# Editing a minibinder against a bacterial DinB-like protein

An arginine stands in a loop of the target, a bacterial DinB-like domain-containing protein, flanked by an aspartate and a phenylalanine. Here a 69-residue minibinder meets it. All structures and binding effects below are predicted by computation, not measured.

Target: MPILTEFTLGEAIAVLTRTPATLDALLRGMPDIWVRRNEGGDTWSAFDIVGHLIFGDRTDWIPRLRIILESGEARPFDPFDRFAQFKESEGKSLEQLLDEFARLRRESLAALQALNLNDEDMARRGTHPALGVVTLSQLLAAWVGHDLTHLHQLSRVMAHQYRDAAGPWSAYLGVLHCAGHSD

Starting binder: MDLEKYLEAETNEEALEAEKEIVRMIRATEAYIKRLKAEGGPANEAKIREAKRFLRRLLDILGRLGTEA

Computed backbone of the complex, before any changes:
Amino acid sequence: MPILTEFTLGEAIAVLTRTPATLDALLRGMPDIWVRRNEGGDTWSAFDIVGHLIFGDRTDWIPRLRIILESGEARPFDPFDRFAQFKESEGKSLEQLLDEFARLRRESLAALQALNLNDEDMARRGTHPALGVVTLSQLLAAWVGHDLTHLHQLSRVMAHQYRDAAGPWSAYLGVLHCAGHSD
Amino acid sequence: MDLEKYLEAETNEEALEAEKEIVRMIRATEAYIKRLKAEGGPANEAKIREAKRFLRRLLDILGRLGTEA
């Protein structure tokens, strides 16, 4: 009887390798309204979102994977530093961030592939400081979901800029409401 | 309940404690929904819908703690 899994590394890499080009195509050279404006208050602009993705590639995905392989559950992941990421982006242009993210993602995926992970590795356990016990495959799937979550957030903040300009069409634009229209 | 208070963390330690509390509430709400589904009946359908709305609010706060704070 074949055993079907909900995760394969090849499927994950197919998404992860494309995120930098997707951001580049959407953002490079865009006017400031699409790059620098947010949704009000302390919310993030597209610039902030790209900086966050860079910080995640530098500090989270591969480092946490190595902790699982080296220490298992015994050493919890370091908590995410939600304040330091903005300091790392200070003084940089959007183009510098886009180029840096593409380089870091390429390096991260090369490191991932060099590990030659097998099915037993995918089931190995780690400890997330808030979520508790997790597996290596869950970490990799979460990495994919994290990219997609931030692409969704990016779409939302960009669409927000035209929330009034779209006039009555705003009622149809689900990204402005974040609830979706399907239920 | 004012879930927005959990987004007011000023340190990484405060943010982690908020994250843990939200995760605890998510798990409790999921367990409640599971129990109501197992019992069944039309009265529980309304409770399930209300609990799912609360769960969506908790998930929104958790995502903002980890991605938008």

The binder initially makes contact through its second helix. Its Asn12 hydrogen-bonds to the target's Asp81 and the backbone of Arg82, and packs against Phe83. Further along, the helix lies against the target's Pro79 and the loop from Pro129 to Leu131. Edits always name binder positions, and each mutant is compared with the working design, the best so far.

## L7Y/R27A

Leu7, in the first helix, has no steady target contact, while Arg27, in the second, hydrogen-bonds to the backbone of the target's Leu131. The mutant scores below the working design. Neither new residue holds a contact. The missing hydrogen bond is a plausible cause, though Tyr7 may contribute.

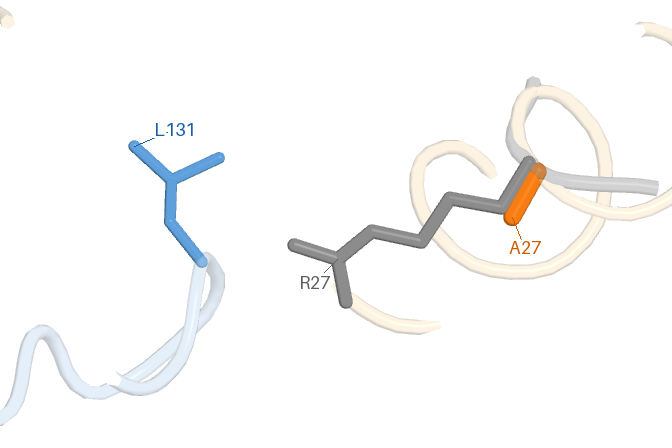
R27A beside the target's Leu131, with the old side chain gray, the new one orange and target residues blue. Each close-up shows one of several predicted models, with close polar atoms joined by dashes; the description keeps to bonds found in a majority of the models.

## E68F

Glu68, in the binder's tail, has no steady partner. The predicted effect is neutral, and the edit is not kept. Phe68 packs against the target's His52, His146, Thr149 and His150, so new contacts alone do not guarantee a gain.

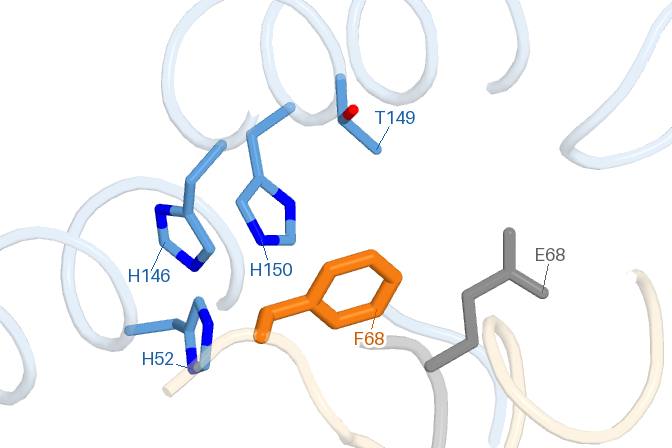
E68F near the target's His52, His146, Thr149 and His150, with the old binder laid onto the new pose.

## L16V/E19T

In the second helix, Leu16 rests on the target's Pro79, Pro129 and Ala130, and Glu19 on Ala130. The result is a large predicted loss, with no reliable binding pose. Both replacements are shorter and β-branched, which may cost reach and helix stability.

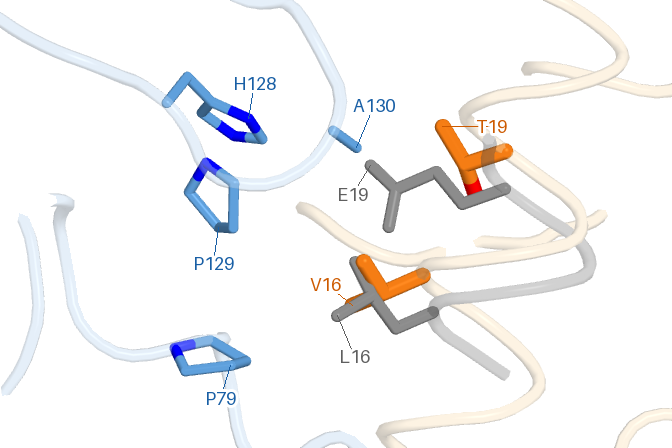
L16V/E19T beside the target's Pro79, His128, Pro129 and Ala130.

## L16F/E19D

The same pair, lying against the target's prolines and Ala130, now becomes phenylalanine and aspartate. This mutant scores far below the working design and cannot be placed confidently. The ring may crowd the site, or aspartate may fall short of it.

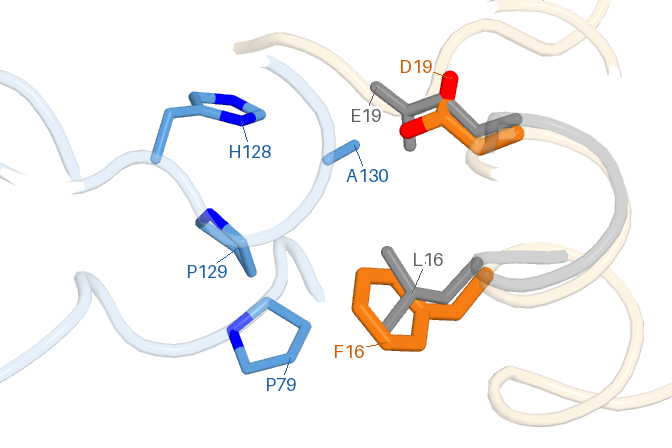
L16F/E19D beside the target's Pro79, His128, Pro129 and Ala130.

## K20E/E68L

Lys20, in the second helix, packs on the target's Ala130, while Glu68 has no steady contact. The predicted effect is strongly negative, and no dependable pose emerges. Reversing the charge at an interface position is suspect, but the edits are not separated.

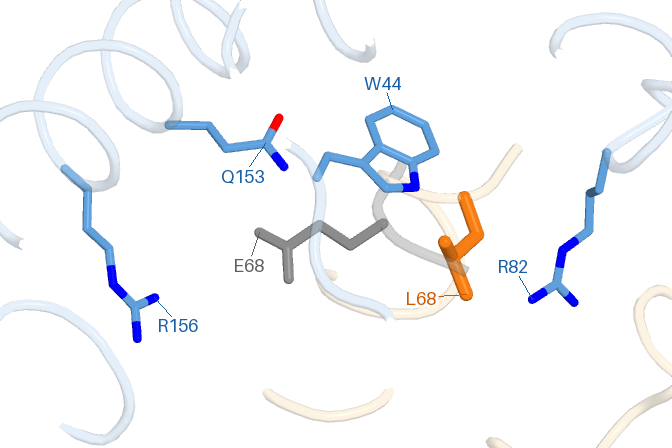
E68L with the target's Trp44, Arg82, Gln153 and Arg156.

## E68F/A69P

Neither Glu68 nor the terminal Ala69 holds on to the target. Replacing both brings a predicted gain, and this mutant becomes the working design. Phe68 packs on the target's His146 and makes a backbone hydrogen bond to His52. Pro69 nestles against the target's Asp60, Trp61, Phe80 and His146. Since E68F alone was neutral, proline appears to make the difference, perhaps by stiffening the tail and laying its ring against aromatic side chains.

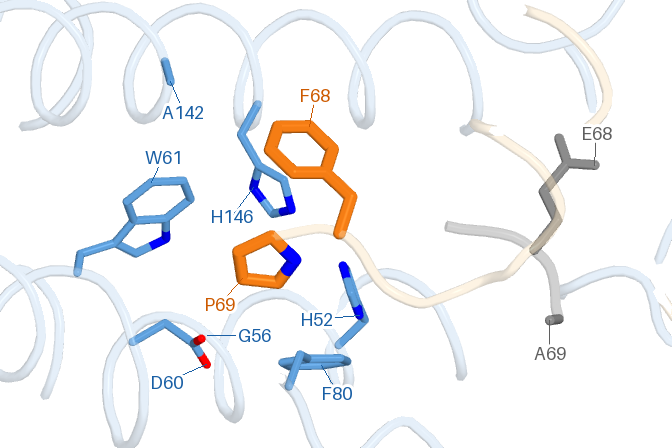
E68F/A69P near the target's His52, Asp60, Trp61, Phe80 and His146, with the old binder laid onto the new pose.

## F68Y

Phe68, which touches the target's His52 and His146, receives a hydroxyl group. The mutant scores below the working design. Tyr68 packs on the target's Trp44 and His52 without the backbone hydrogen bond, and Pro69 loses the target's Asp60. The hydroxyl may force the tail to shift.

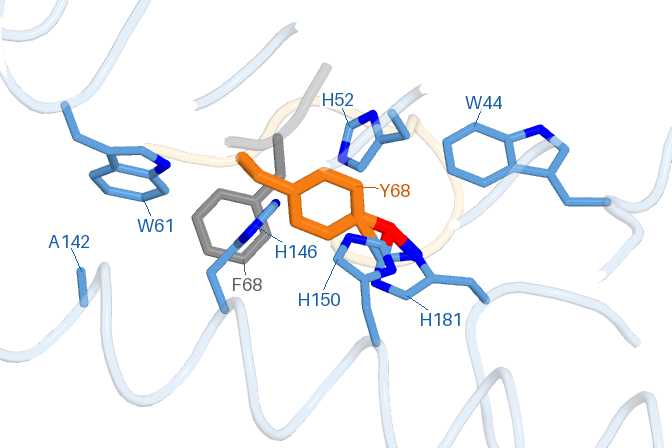
F68Y among the target's Trp44, His52, Trp61 and His146.

## F68Q

Glutamine replaces the ring that lies against the target's His146. The predicted effect is negative. Gln68 only grazes the target's Thr43 and Trp44, suggesting that a flexible amide cannot reproduce the ring's packing.

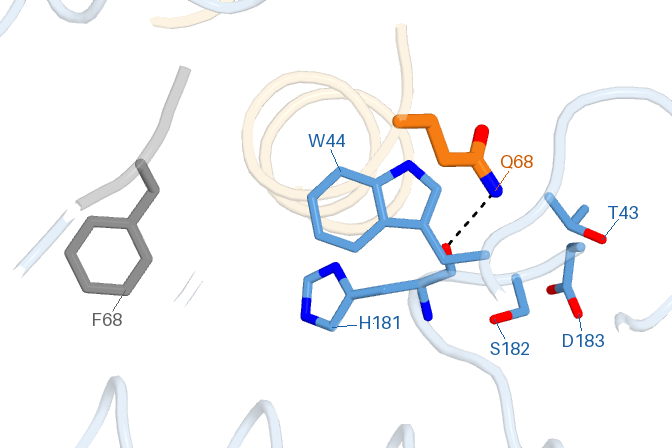
F68Q near the target's Thr43 and Trp44, with the old binder laid onto the new pose.

## F68K

A positive charge takes the place of Phe68, the partner of the target's His52 and His146. A predicted loss follows. Lys68 merely brushes the target's Trp44 and Arg82, while Pro69 loses the target's Asp60, Trp61 and His146. Phenylalanine thus seems to help seat its neighbor.

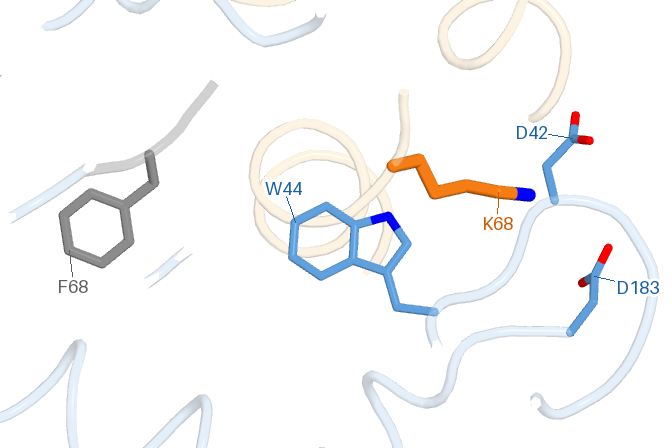
F68K near the target's Asp42, Trp44 and Asp183, with the old binder laid onto the new pose.

## D60L

The binder's own Asp60, in its third helix, lightly touches the target's Ala179 and Gly180. The mutant scores below the working design. Leu60 packs on Ala179, and the binder's Thr67 gains a backbone hydrogen bond to the target's His146. These contacts do not explain the loss.

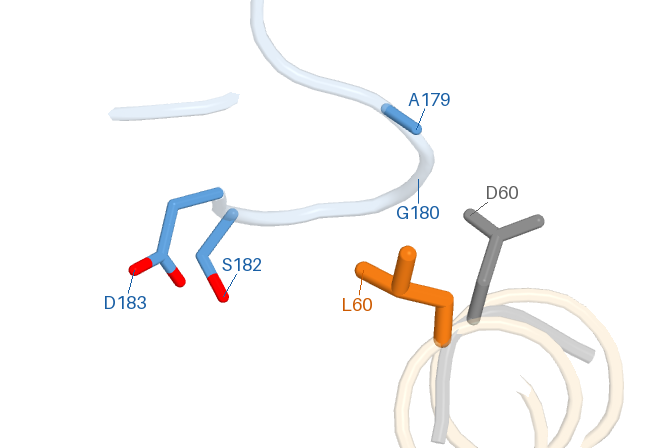
D60L beside the target's Ala179, Gly180, Ser182 and Asp183.

## R27S/P69A

Arg27 hydrogen-bonds to and packs on the target's Leu131, and Pro69 sits against the target's Asp60, Trp61, Phe80 and His146. Together the edits give a predicted loss. Ser27 holds no steady contact, and Ala69 only skims the target. The binder's Arg56 and Leu59 newly reach the target's Asp183 and His181, respectively, but apparently cannot compensate.

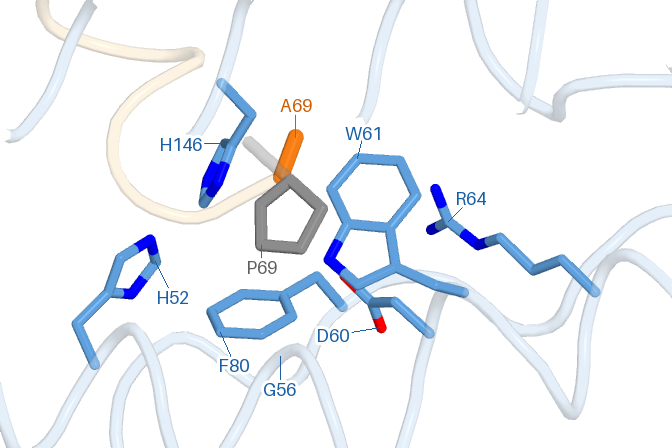
P69A near the target's Asp60, Trp61, Arg64, Phe80 and His146.

## G66S

Gly66, just past the third helix, grazes the target's Phe80 and Arg82. The predicted effect is negative. Ser66 has no steady contact, and the binder's Glu19 slips off the target's Ala130. The tail may need glycine's backbone freedom.

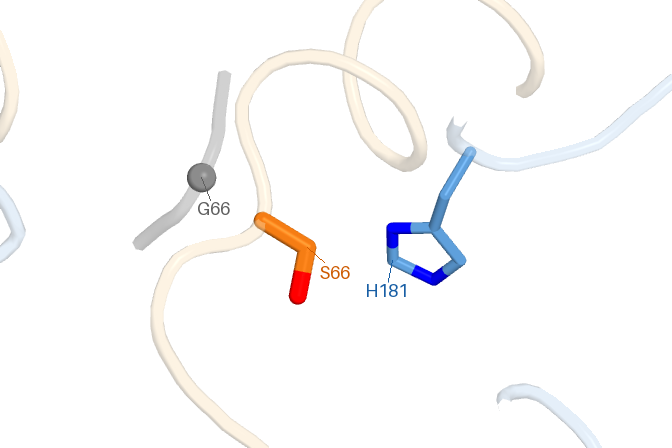
G66S with the target's His181.

## F68L/P69R

Phe68 and Pro69 together occupy the patch around the target's His52, Trp61 and His146. The mutant scores below the working design. Leu68 brushes the target's Trp44 and Arg82, while Arg69 packs on its Phe83 and the binder's Thr67 on Trp44. Without its two rings, the tail seems to settle elsewhere.

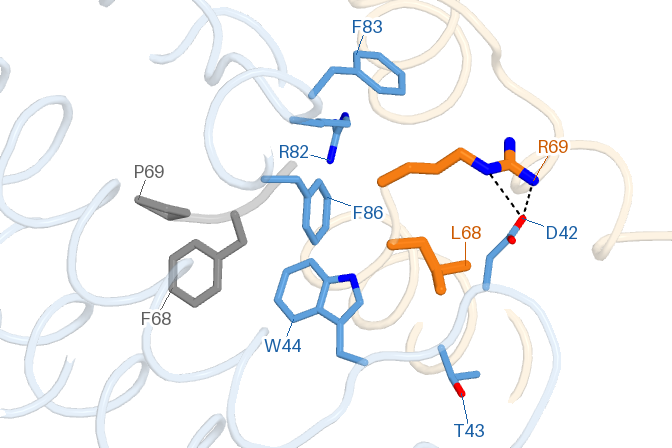
F68L/P69R near the target's Trp44, Arg82 and Phe83, with the old binder laid onto the new pose.

## E19K/L65I

Glu19 packs on the target's Ala130, and Leu65, in the third helix, makes a backbone hydrogen bond to the target's Arg82. The predicted loss is large, and the pose becomes uncertain. Either the charge reversal or β-branching near the helix end could be responsible.

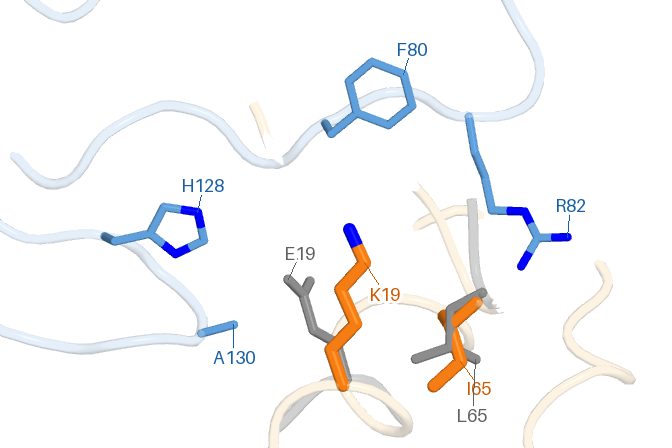
E19K/L65I beside the target's Phe80, Arg82, His128 and Ala130.

## T11V

Thr11, in the loop before the second helix, lightly touches the target's Phe83. The edit has a negative predicted effect. Val11 makes the same faint contact, while the distant Pro69 loses the target's His146. Threonine's hydroxyl may cap the helix, which valine cannot do.

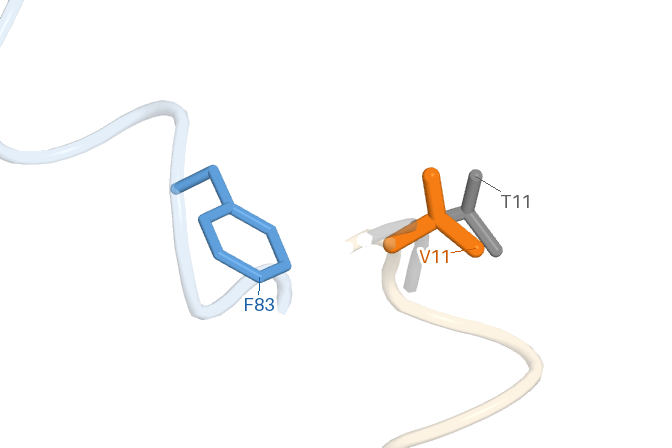
T11V beside the target's Phe83.

## A15L

Ala15, in the second helix, packs on the target's Arg82. The mutant scores above the working design and takes its place. Leu15 keeps that contact and also reaches the target's Phe83. The longer nonpolar side chain probably fills space between arginine's hydrocarbon stem and the aromatic ring.

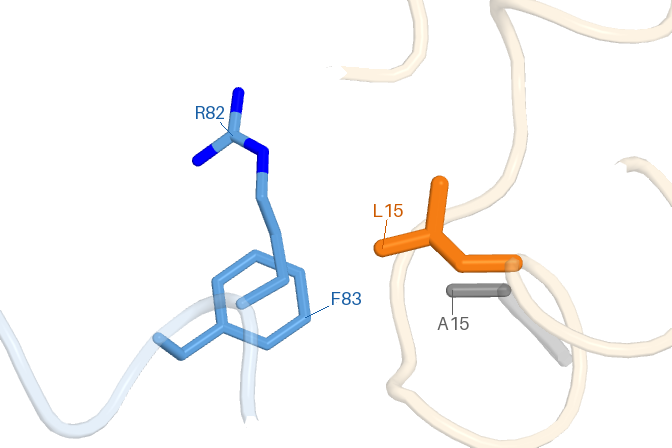
A15L beside the target's Arg82 and Phe83.

## R64F/F68L

The binder's Arg64, in its third helix, has no steady partner, while Phe68 contacts the target's His52 and His146. A large predicted loss results. Phe64 makes a backbone hydrogen bond to the target's Arg82, and Leu68 moves to its His128. Glu19 loses the target's Ala130, and Pro69 its His146. Displacement of the tail is a likely cause, though either edit could drive it.

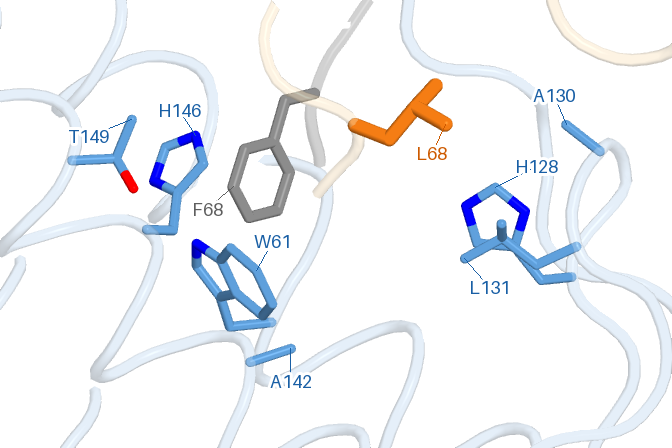
F68L among the target's Trp61, His128, Leu131 and His146.

## What the target wants

The best design carries A15L/E68F/A69P. It scores far above the start, and its predicted interface is confident.

Final binder: MDLEKYLEAETNEELLEAEKEIVRMIRATEAYIKRLKAEGGPANEAKIREAKRFLRRLLDILGRLGTFP

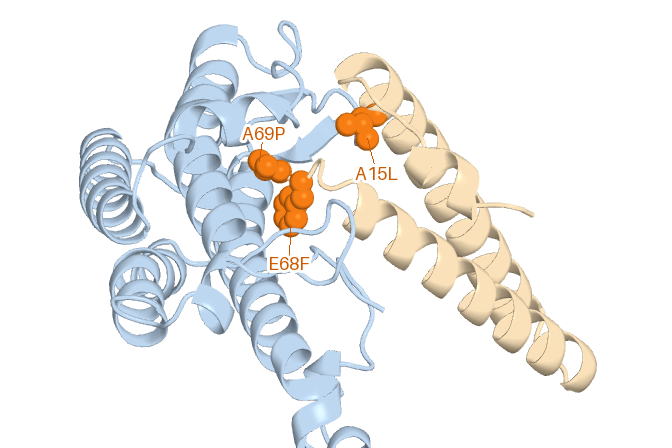
The final complex, with the target pale blue, the binder pale orange and side chains that differ from the start as orange spheres.

The predictions favor a binder that grips with both its second helix and its tail. In the helix, Asn12 supplies hydrogen bonds to the target's Asp81 and Arg82, and leucine suits position 15 better than alanine, covering the target's Arg82 and Phe83. Leu16, Glu19, Lys20, Val23 and Arg27 line the target's Pro129 to Leu131 loop. Shortening Arg27, reshaping positions 16 and 19, and reversing the charge at 19 or 20 all accompany predicted losses, though only in paired edits.

In the tail, the predictions favor flexible Gly66, then Phe68 against the target's His146 and rigid Pro69 against its Trp61 and Phe80. Tyrosine, glutamine and lysine are disfavored at 68, as are nonpolar replacements for the binder's Thr11 and Asp60. Extra contacts alone are a poor guide to predicted binding.